Substitutions in a nanobody against a Sulfitobacter antitoxin domain

This site asked a binder to cover aromatic and aliphatic side chains while also satisfying exposed backbone groups and charges of both signs. Burying the first kind of surface usually pays, but burying the second without a partner carries a cost. The target was an antitoxin Xre/MbcA/ParS-like toxin-binding domain-containing protein from Sulfitobacter, and the binder was a 120-residue nanobody. All structures and binding effects here came from calculation rather than experiment.

Target sequence: MMTSDEKQAILCAIPKLFTRWELTEQQSFELLGVSREKWNRIQAGHCEEPLTEDQSMRAGTLIGIHVALGTIFTKPRCYNWLRLPNRAAFFAGQPAITVMIAGGLPTIIRVRQYLEAELAM

Starting nanobody: EVQLVESGGGLVQPGGSLTLSCAASGSTFSDYRMAWYRQAPGKKRELVAGINSRDYTNYMDSVKGRFTISRDNAKNSVYLQMNSLRAEDTAVYYCAARDSEYVQSGPWYWGQGTLVTVSS

Structure prediction before any mutation:
């Protein structure tokens, strides 16, 4: 369980991360699991926005994915990997972003675990 | 697609040292996770050491402190420095590569292997 301060710090970082990942507006609010309107407020700098536990966990897990990608790939692949089609069985030729949006939090967590396993071999 | 050629195997006495090399051909070597595996007669092929495209390394427990994996992206090469060799290190050593795109579950490309014999 994250503290209120941790939730806010994570949410403040999310718009910058999504810009680096070059996500569309629709991908952004769908991935975070918020309404378009709430996303617009978050993107405008309102990182105090109340989130459900699901949404807070999505945000934290996505930061973890960002960290893991930075330990696996150099630039630019650390930023574009999730948008590239991936032939691995887990992704079945789809980009990770597509799979994560479709699967929600459980799939976002599994993607983080998948990436972290590279570090452990 | 990548092709791998190992070299540097041979006969060495216990306590000795040997450096294995693996030359890779193909585009984007820097995008590959590289590894050394070994297979002793009658045993399963086992991971010895790995190095990812960001130079993070990992080793099997029995070789930690004795073996060092490194890579040189300019030369499309990966190396295994083996020190303090023991008889149980005797095996055919294989260079392996996996496109980092897959992260952990894509196909591995394998070299043909180089024999290391540690014997008096």
């Amino acid at each position: 369980m994250m503290t209120s301060d941790e939730k806010q710090a994570i949410l403040c970082a999310i718009p910058k991360l999504f810009t680096r990942w070059e996500l569309t507006e629709q991908q952004s609010f769908e991935l975070l699991g918020v309404s378009r309107e709430k996303w617009n407020r978050i993107q405008a700098g309102h990182c105090e926005e109340p989130l459900t536990e699901d949404q807070s966990m999505r945000a934290g897990t996505l930061i973890g994915i960002h960290v893991a990608l930075g330990t696996i790939f150099t630039k630019p692949r650390c930023y574009n990997w999730l948008r590239l089609p991936n032939r691995a069985a887990f992704f079945a030729g789809q980009p990770a972003i597509t799979v994560m949006i479709a699967g929600g939090l459980p799939t976002i967590i599994r993607v983080r675990q998948y990436l972290e396993a590279e570090l452990a071999m | 697609e990548v092709q791998l050629v190992e070299s540097g195997g041979g006969l060495v006495q216990p306590g000795g040292s040997l450096t294995l090399s693996c030359a890779a051909s193909g585009s984007t070597f820097s995008d590959y996770r590289m590894a050394w595996y070994r297979q002793a007669p009658g045993k399963k092929r086992e991971l010895v050491a790995g190095i990812n495209s960001r130079d993070y390394t990992n080793y099997m427990d029995s070789v930690k402190g004795r073996f060092t994996i490194s890579r040189d992206n300019a030369k499309n090469s990966v190396y295994l420095q083996m020190n303090s060799l023991r008889a149980e290190d005797t095996a055919v050593y294989y260079c392996a590569a996996r496109d980092s795109e897959y992260v952990q579950s894509g196909p591995w490309y394998w070299g043909q292997g180089t024999l290391v014999t540690v014997s008096s």

Numbering ran sequentially along each chain, with no antibody scheme. In the starting model, binder R33 in CDR1 formed a salt bridge with target E118, while CDR2 lay along target G70 to T74. In CDR3, binder V103 rested against target F73, W81, Y114, L115 and E118, and binder D99 and E101 paired with target R77 and R87, respectively. Each trial modified the best design so far, called the incumbent, and was judged against it.

Trial 1. S53->H in CDR2 together with S105->F in CDR3 lowered predicted affinity. Binder S53 had hydrogen-bonded to the backbone of target I72, and binder S105 to target Y114. The variant could not be placed reliably, so its contacts were unknown. Replacing small hydroxyl groups with rings may have cost those bonds or crowded the interface, but neither substitution was tested alone.

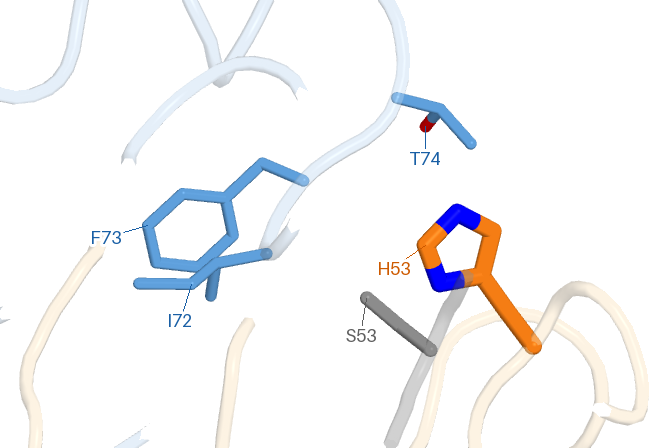
S53->H near target I72, F73 and T74, with the old side chain in gray, the new one in orange and target residues in blue. In every panel, a dashed line is a polar contact in that particular model; the text goes by what most predictions agree on, which may be fewer bonds.

Trial 2. R54->K in CDR2 and V103->L in CDR3 were predicted to improve binding, and both entered the incumbent. The lysine kept the hydrogen bond to the backbone of target G70 and the packing on T71, F73 and T74, giving up I72. The leucine stayed against target F73, Y114 and E118 but left W81 and L115. Elsewhere, binder R33 traded its salt bridge for a bond to the backbone of target M121, which binder Q104 now touched and binder N58 no longer did. Binder S53 lost its backbone bond. With so much lost, the contacts did not readily explain the gain.

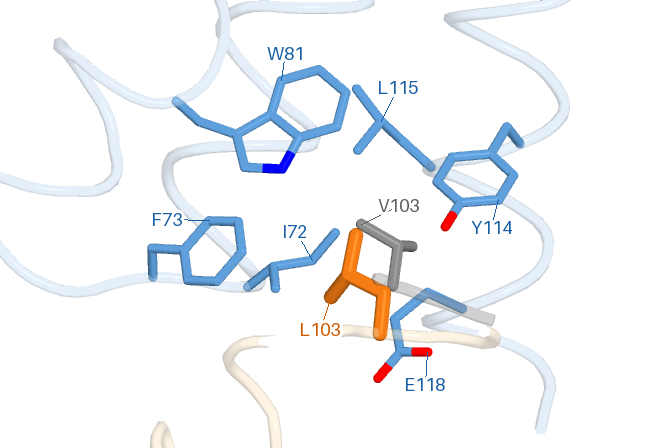
V103->L among target I72, F73, W81, Y114, L115 and E118.

Trial 3. Q104->E in CDR3 was disfavored by the calculation. The glutamine had hydrogen-bonded to the backbone of target Y114 and lain against Y114, E118 and M121, whereas glutamate kept only the Y114 packing. The two are nearly the same shape, which pointed to chemistry: a carboxylate cannot donate a hydrogen bond to a backbone carbonyl, and it may also have been repelled by target E118.

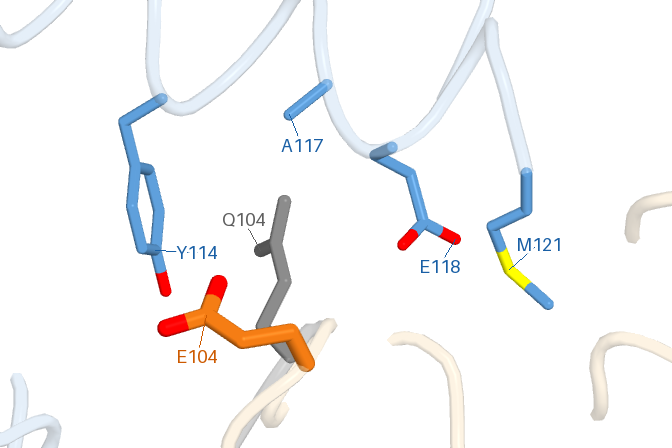
Q104->E beside target Y114, A117, E118 and M121.

Trial 4. With Y56->L in CDR2 and W108->I in CDR3, predicted affinity was far lower. In the incumbent, binder Y56 covered target T71 and L119, and binder W108 leaned on target M121. No dependable complex emerged for the variant. Smaller aliphatic groups plausibly failed to span the surfaces that the broad rings had reached, although the share of each was unresolved.

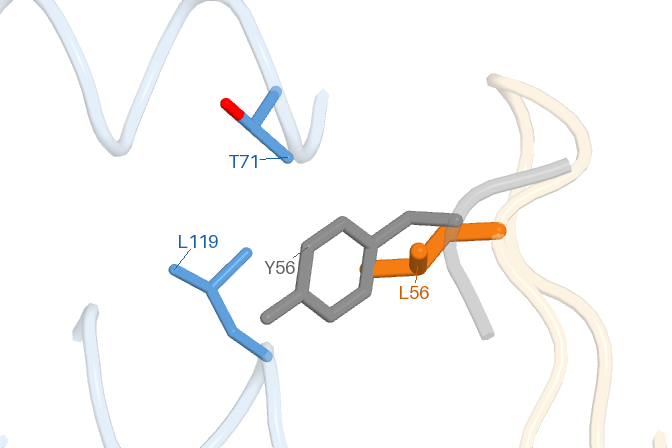
Y56->L next to target T71 and L119.

Trial 5. Y56->R combined with Q104->S was predicted to impair binding severely. The tyrosine had supplied packing on target T71 and L119, and the glutamine a bond to the backbone of target Y114. How the variant would sit was uncertain. A charge beside the target's leucine and a side chain too short to reach that backbone were both reasonable suspects.

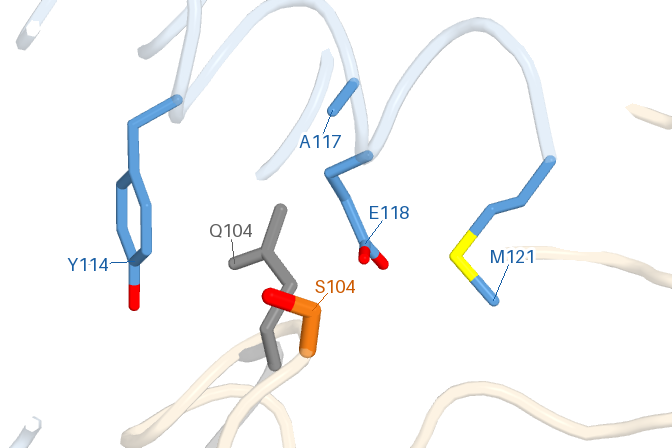
Q104->S with target Y114, A117, E118 and M121.

Trial 6. Q104->S alone gave lower predicted affinity. The serine bonded to target E118 through its own backbone, but the glutamine's packing and its bond to target Y114 were gone. Binder R33 also shifted a hydrogen bond from the backbone of target M121 to that of E118. Since this setback was milder than in trial 5, Y56->R appeared to have done additional harm there.

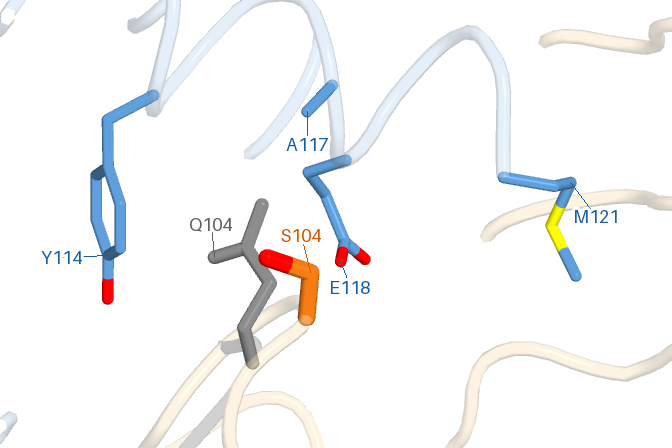
Q104->S facing target Y114, A117, E118 and M121.

Trial 7. The adjacent CDR3 substitutions L103->I and Q104->L were disfavored by the calculation. Isoleucine retained its predecessor's contacts, added target W81 and bonded through its backbone to target Y114. The new leucine lay against target Y114, A117 and E118, but lost M121 and the glutamine's hydrogen bond, while binder Y102 came away from target R87. Losing the donor at position 104 was a possible cause, consistent with trials 3 and 6, though this pair could not establish it.

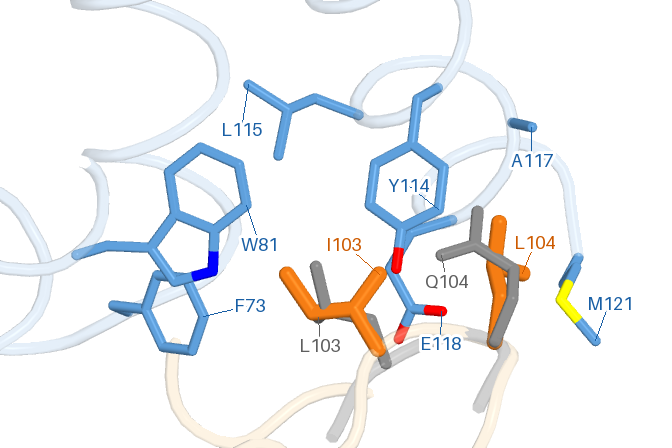
L103->I and Q104->L amid target F73, W81, Y114, A117, E118 and M121.

Trial 8. S53->M and Y56->S, both in CDR2, sharply lowered predicted affinity. Binder S53 had only grazed target I72, whereas binder Y56 had rested on target T71 and L119. The calculation settled on no trustworthy arrangement. Removing the ring's packing offered one explanation, but a poor fit of the long methionine could not be excluded.

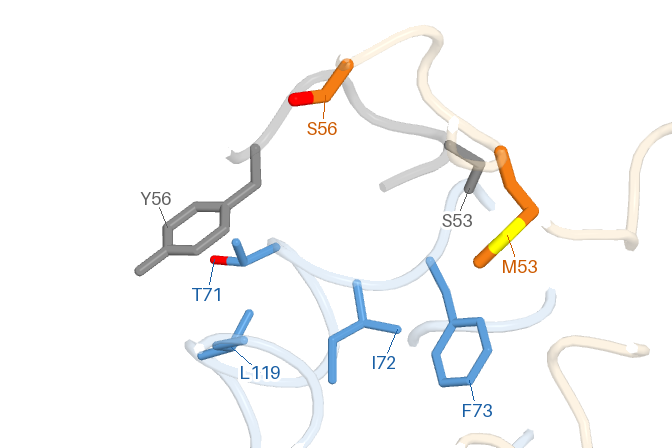
S53->M and Y56->S near target T71, I72, F73 and L119.

Trial 9. Y56->L paired with L103->M was predicted to impair binding. The flexible methionine added target I72, W81 and L115 to the existing contacts, and binder S53, N58 and S100 gained interactions too. The leucine at position 56, however, scarcely reached target T71 and L119. Either that loss outweighed the additions or the wider contact at position 103 was no advantage. The larger drop in trial 4 suggested that W108->I had been costly, or that methionine partly compensated here.

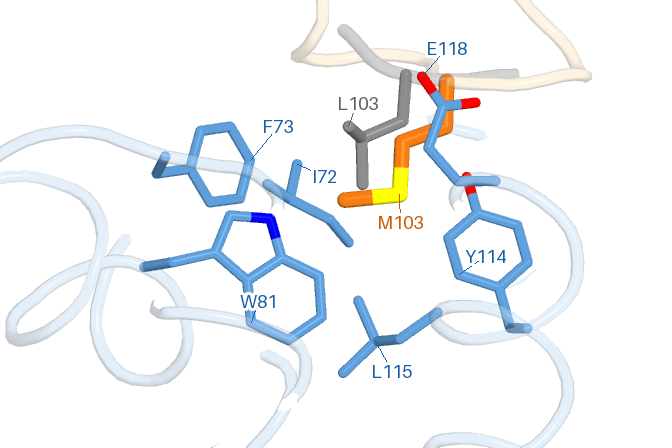
L103->M among target I72, F73, W81, Y114, L115 and E118.

Trial 10. N52->L in CDR2 with S100->L in CDR3 left predicted affinity about the same, and the incumbent stayed. Binder position 52 lost its bond to the backbone of target T71, while position 100 went from skimming target F73 to packing against I72, F73 and E118. Salt bridges formed from binder D31 to target R77 and from binder R33 to target E118. Against that, binder K54 lost its bond to target G70, and binder R33 and L47 gave up interactions with target M121. The gains and losses seemed to cancel.

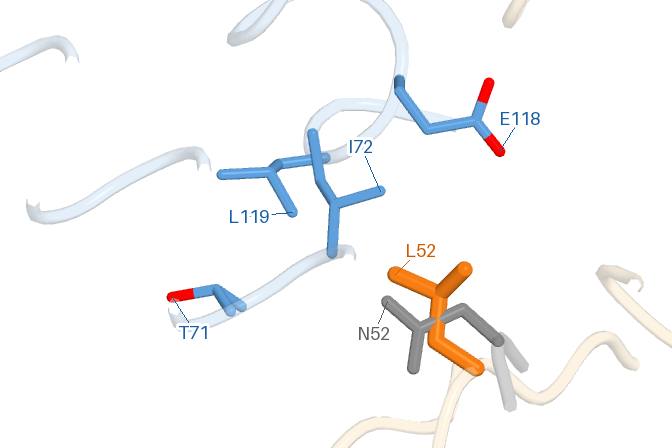
N52->L beside target T71, I72, E118 and L119.

Trial 11. R33->L in CDR1 and S105->I in CDR3 were strongly disfavored by the calculation. The arginine had hydrogen-bonded to the backbone of target L119 and M121, at the end of the chain, and the serine had sat against target A88. The variant had no reliable binding geometry. Leucine cannot replace those bonds, and branched isoleucine may have been too bulky, so either could have contributed.

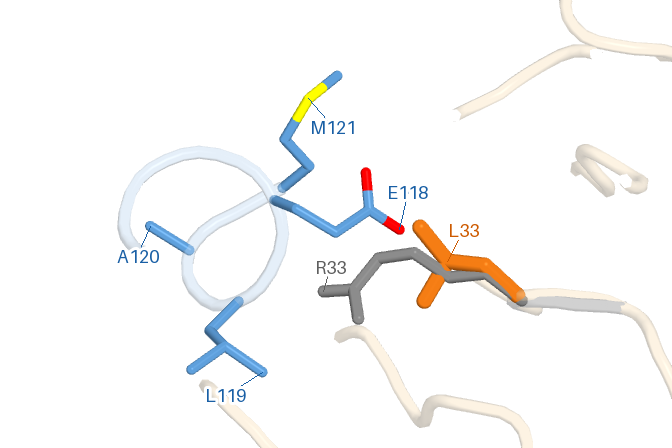
R33->L, with the variant laid onto the earlier design's pose, near target E118, L119, A120 and M121.

Trial 12. S53->I in CDR2 raised predicted affinity and was carried forward. Where serine had brushed target I72, isoleucine brushed I72, F73 and T74, and binder Y102 lost its packing on target R87. The gain belonged to this single substitution, but such light contacts hardly accounted for it. A little extra nonpolar cover or a subtle adjustment of CDR2 was conceivable.

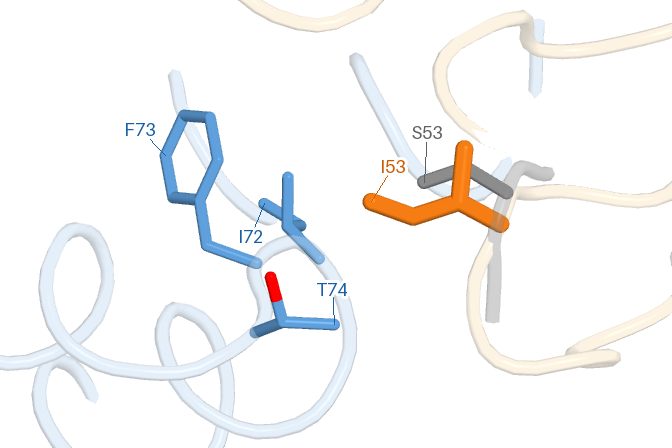
S53->I alongside target I72, F73 and T74.

Trial 13. R33->K with Q104->R was favored by the calculation, making this variant the incumbent. The lysine kept the bond to the backbone of target M121, though not the packing, and added a backbone bond and a salt bridge to target E118. The new arginine preserved the bond to the backbone of target Y114 and lay against Y114 and M121. Binder Y102 regained target R87, while binder L103 lost a contact it had recovered with target W81. Positively charged donors probably suited this acidic helix end, but the credit could not be divided.

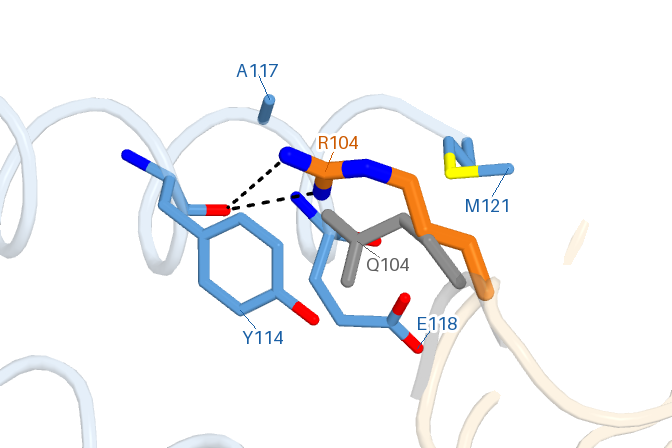
Q104->R beside target Y114, A117, E118 and M121.

Trial 14. After Y56->N and N58->I in CDR2, predicted affinity was much lower. In the incumbent, binder N58 hydrogen-bonded to the backbone of target A120 and M121, and binder Y56 still covered target T71 and L119. No convincing placement was found. The pair put a small polar group where a ring had packed and a hydrocarbon where an amide had bonded, a likely mismatch at either position.

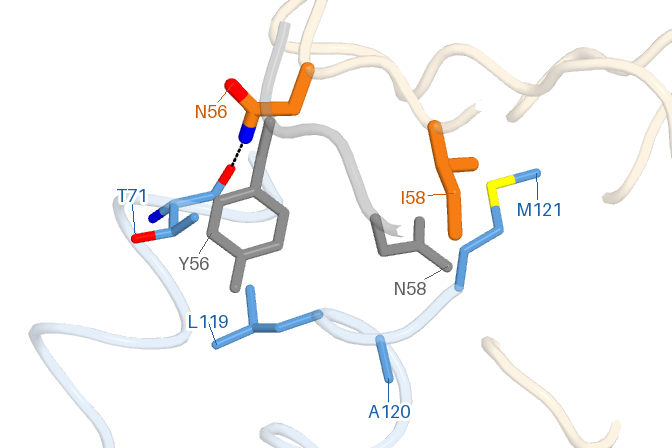
Y56->N and N58->I near target T71, L119, A120 and M121.

Trial 15. Y102->D in CDR3 made essentially no difference to predicted binding and was not kept. Packing of the ring on target R87 gave way to a salt bridge with the same residue. Charged groups must shed water to pair, which may explain why an attractive-looking bridge brought no net gain.

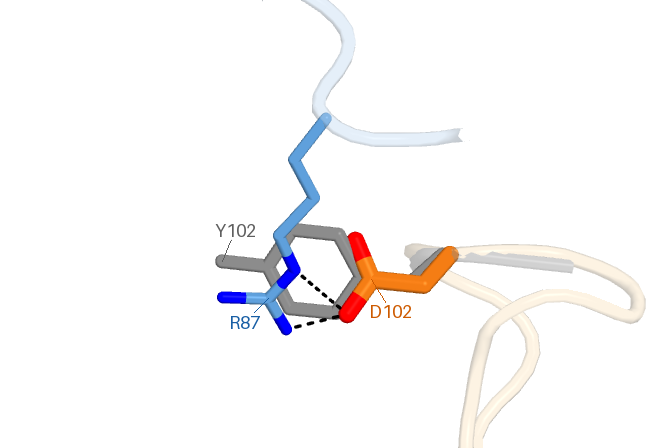
Y102->D next to target R87.

Trial 16. K54->E in CDR2 plus Y102->W in CDR3 was predicted to impair binding greatly. The lysine had bonded to the backbone of target G70 and stretched across T71, F73 and T74, while the tyrosine had touched target R87. The modelled complex was too uncertain to read. Glutamate's inability to donate that bond was a plausible cause, although the bulk of tryptophan was never tested separately.

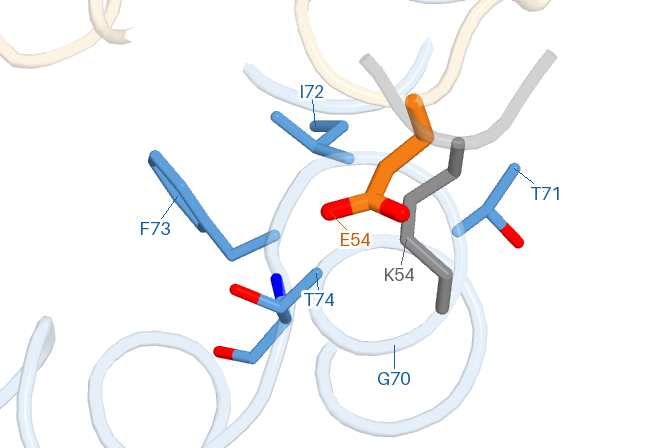
K54->E along target G70, T71, I72, F73 and T74.

Trial 17. With Y102->R, predicted affinity was roughly unchanged, so the incumbent remained. The ring's packing was replaced by a positive charge close to target R87, and binder R104 gained a bond from its backbone to target E118. Since tyrosine, aspartate and arginine fared alike, charge at this position apparently mattered little.

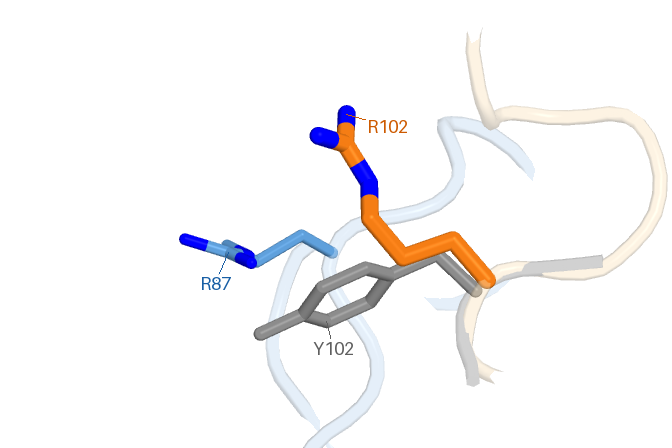
Y102->R next to target R87.

The best design overall came from trial 13 and carried R33->K, S53->I, R54->K, V103->L and Q104->R. Its predicted affinity was far higher than that of the start, and its interface was modelled with moderate confidence.

Final nanobody: EVQLVESGGGLVQPGGSLTLSCAASGSTFSDYKMAWYRQAPGKKRELVAGINIKDYTNYMDSVKGRFTISRDNAKNSVYLQMNSLRAEDTAVYYCAARDSEYLRSGPWYWGQGTLVTVSS

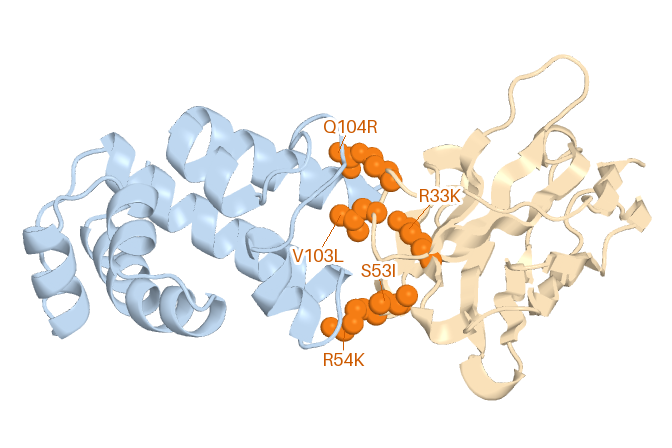
The whole final complex, with the target in pale blue, the binder in pale orange and the side chains that differ from the start as orange spheres.

Taken together, the predictions favored a binder that offered hydrogen-bond donors to the target's exposed backbone. Binder K33, N58 and R104 served the stretch from target Y114 to M121, with binder K33 and R98 countering the charge of target E118. Binder N52 and K54 served target T71 and G70. For packing, the preferred set was tyrosine at binder position 56 over target T71 and L119, leucine at 103 against target F73 and Y114, and isoleucine at 53 in light contact nearby. Binder position 102 tolerated either charge.

The calculations argued against an acidic or short side chain at binder position 104. They also disfavored every variant that replaced binder Y56 or removed the positive charge at 33 or 54, though those substitutions always came with a second one. Extra contacts or a new salt bridge did not reliably raise predicted affinity, especially when an existing backbone bond or aromatic contact was given up in exchange.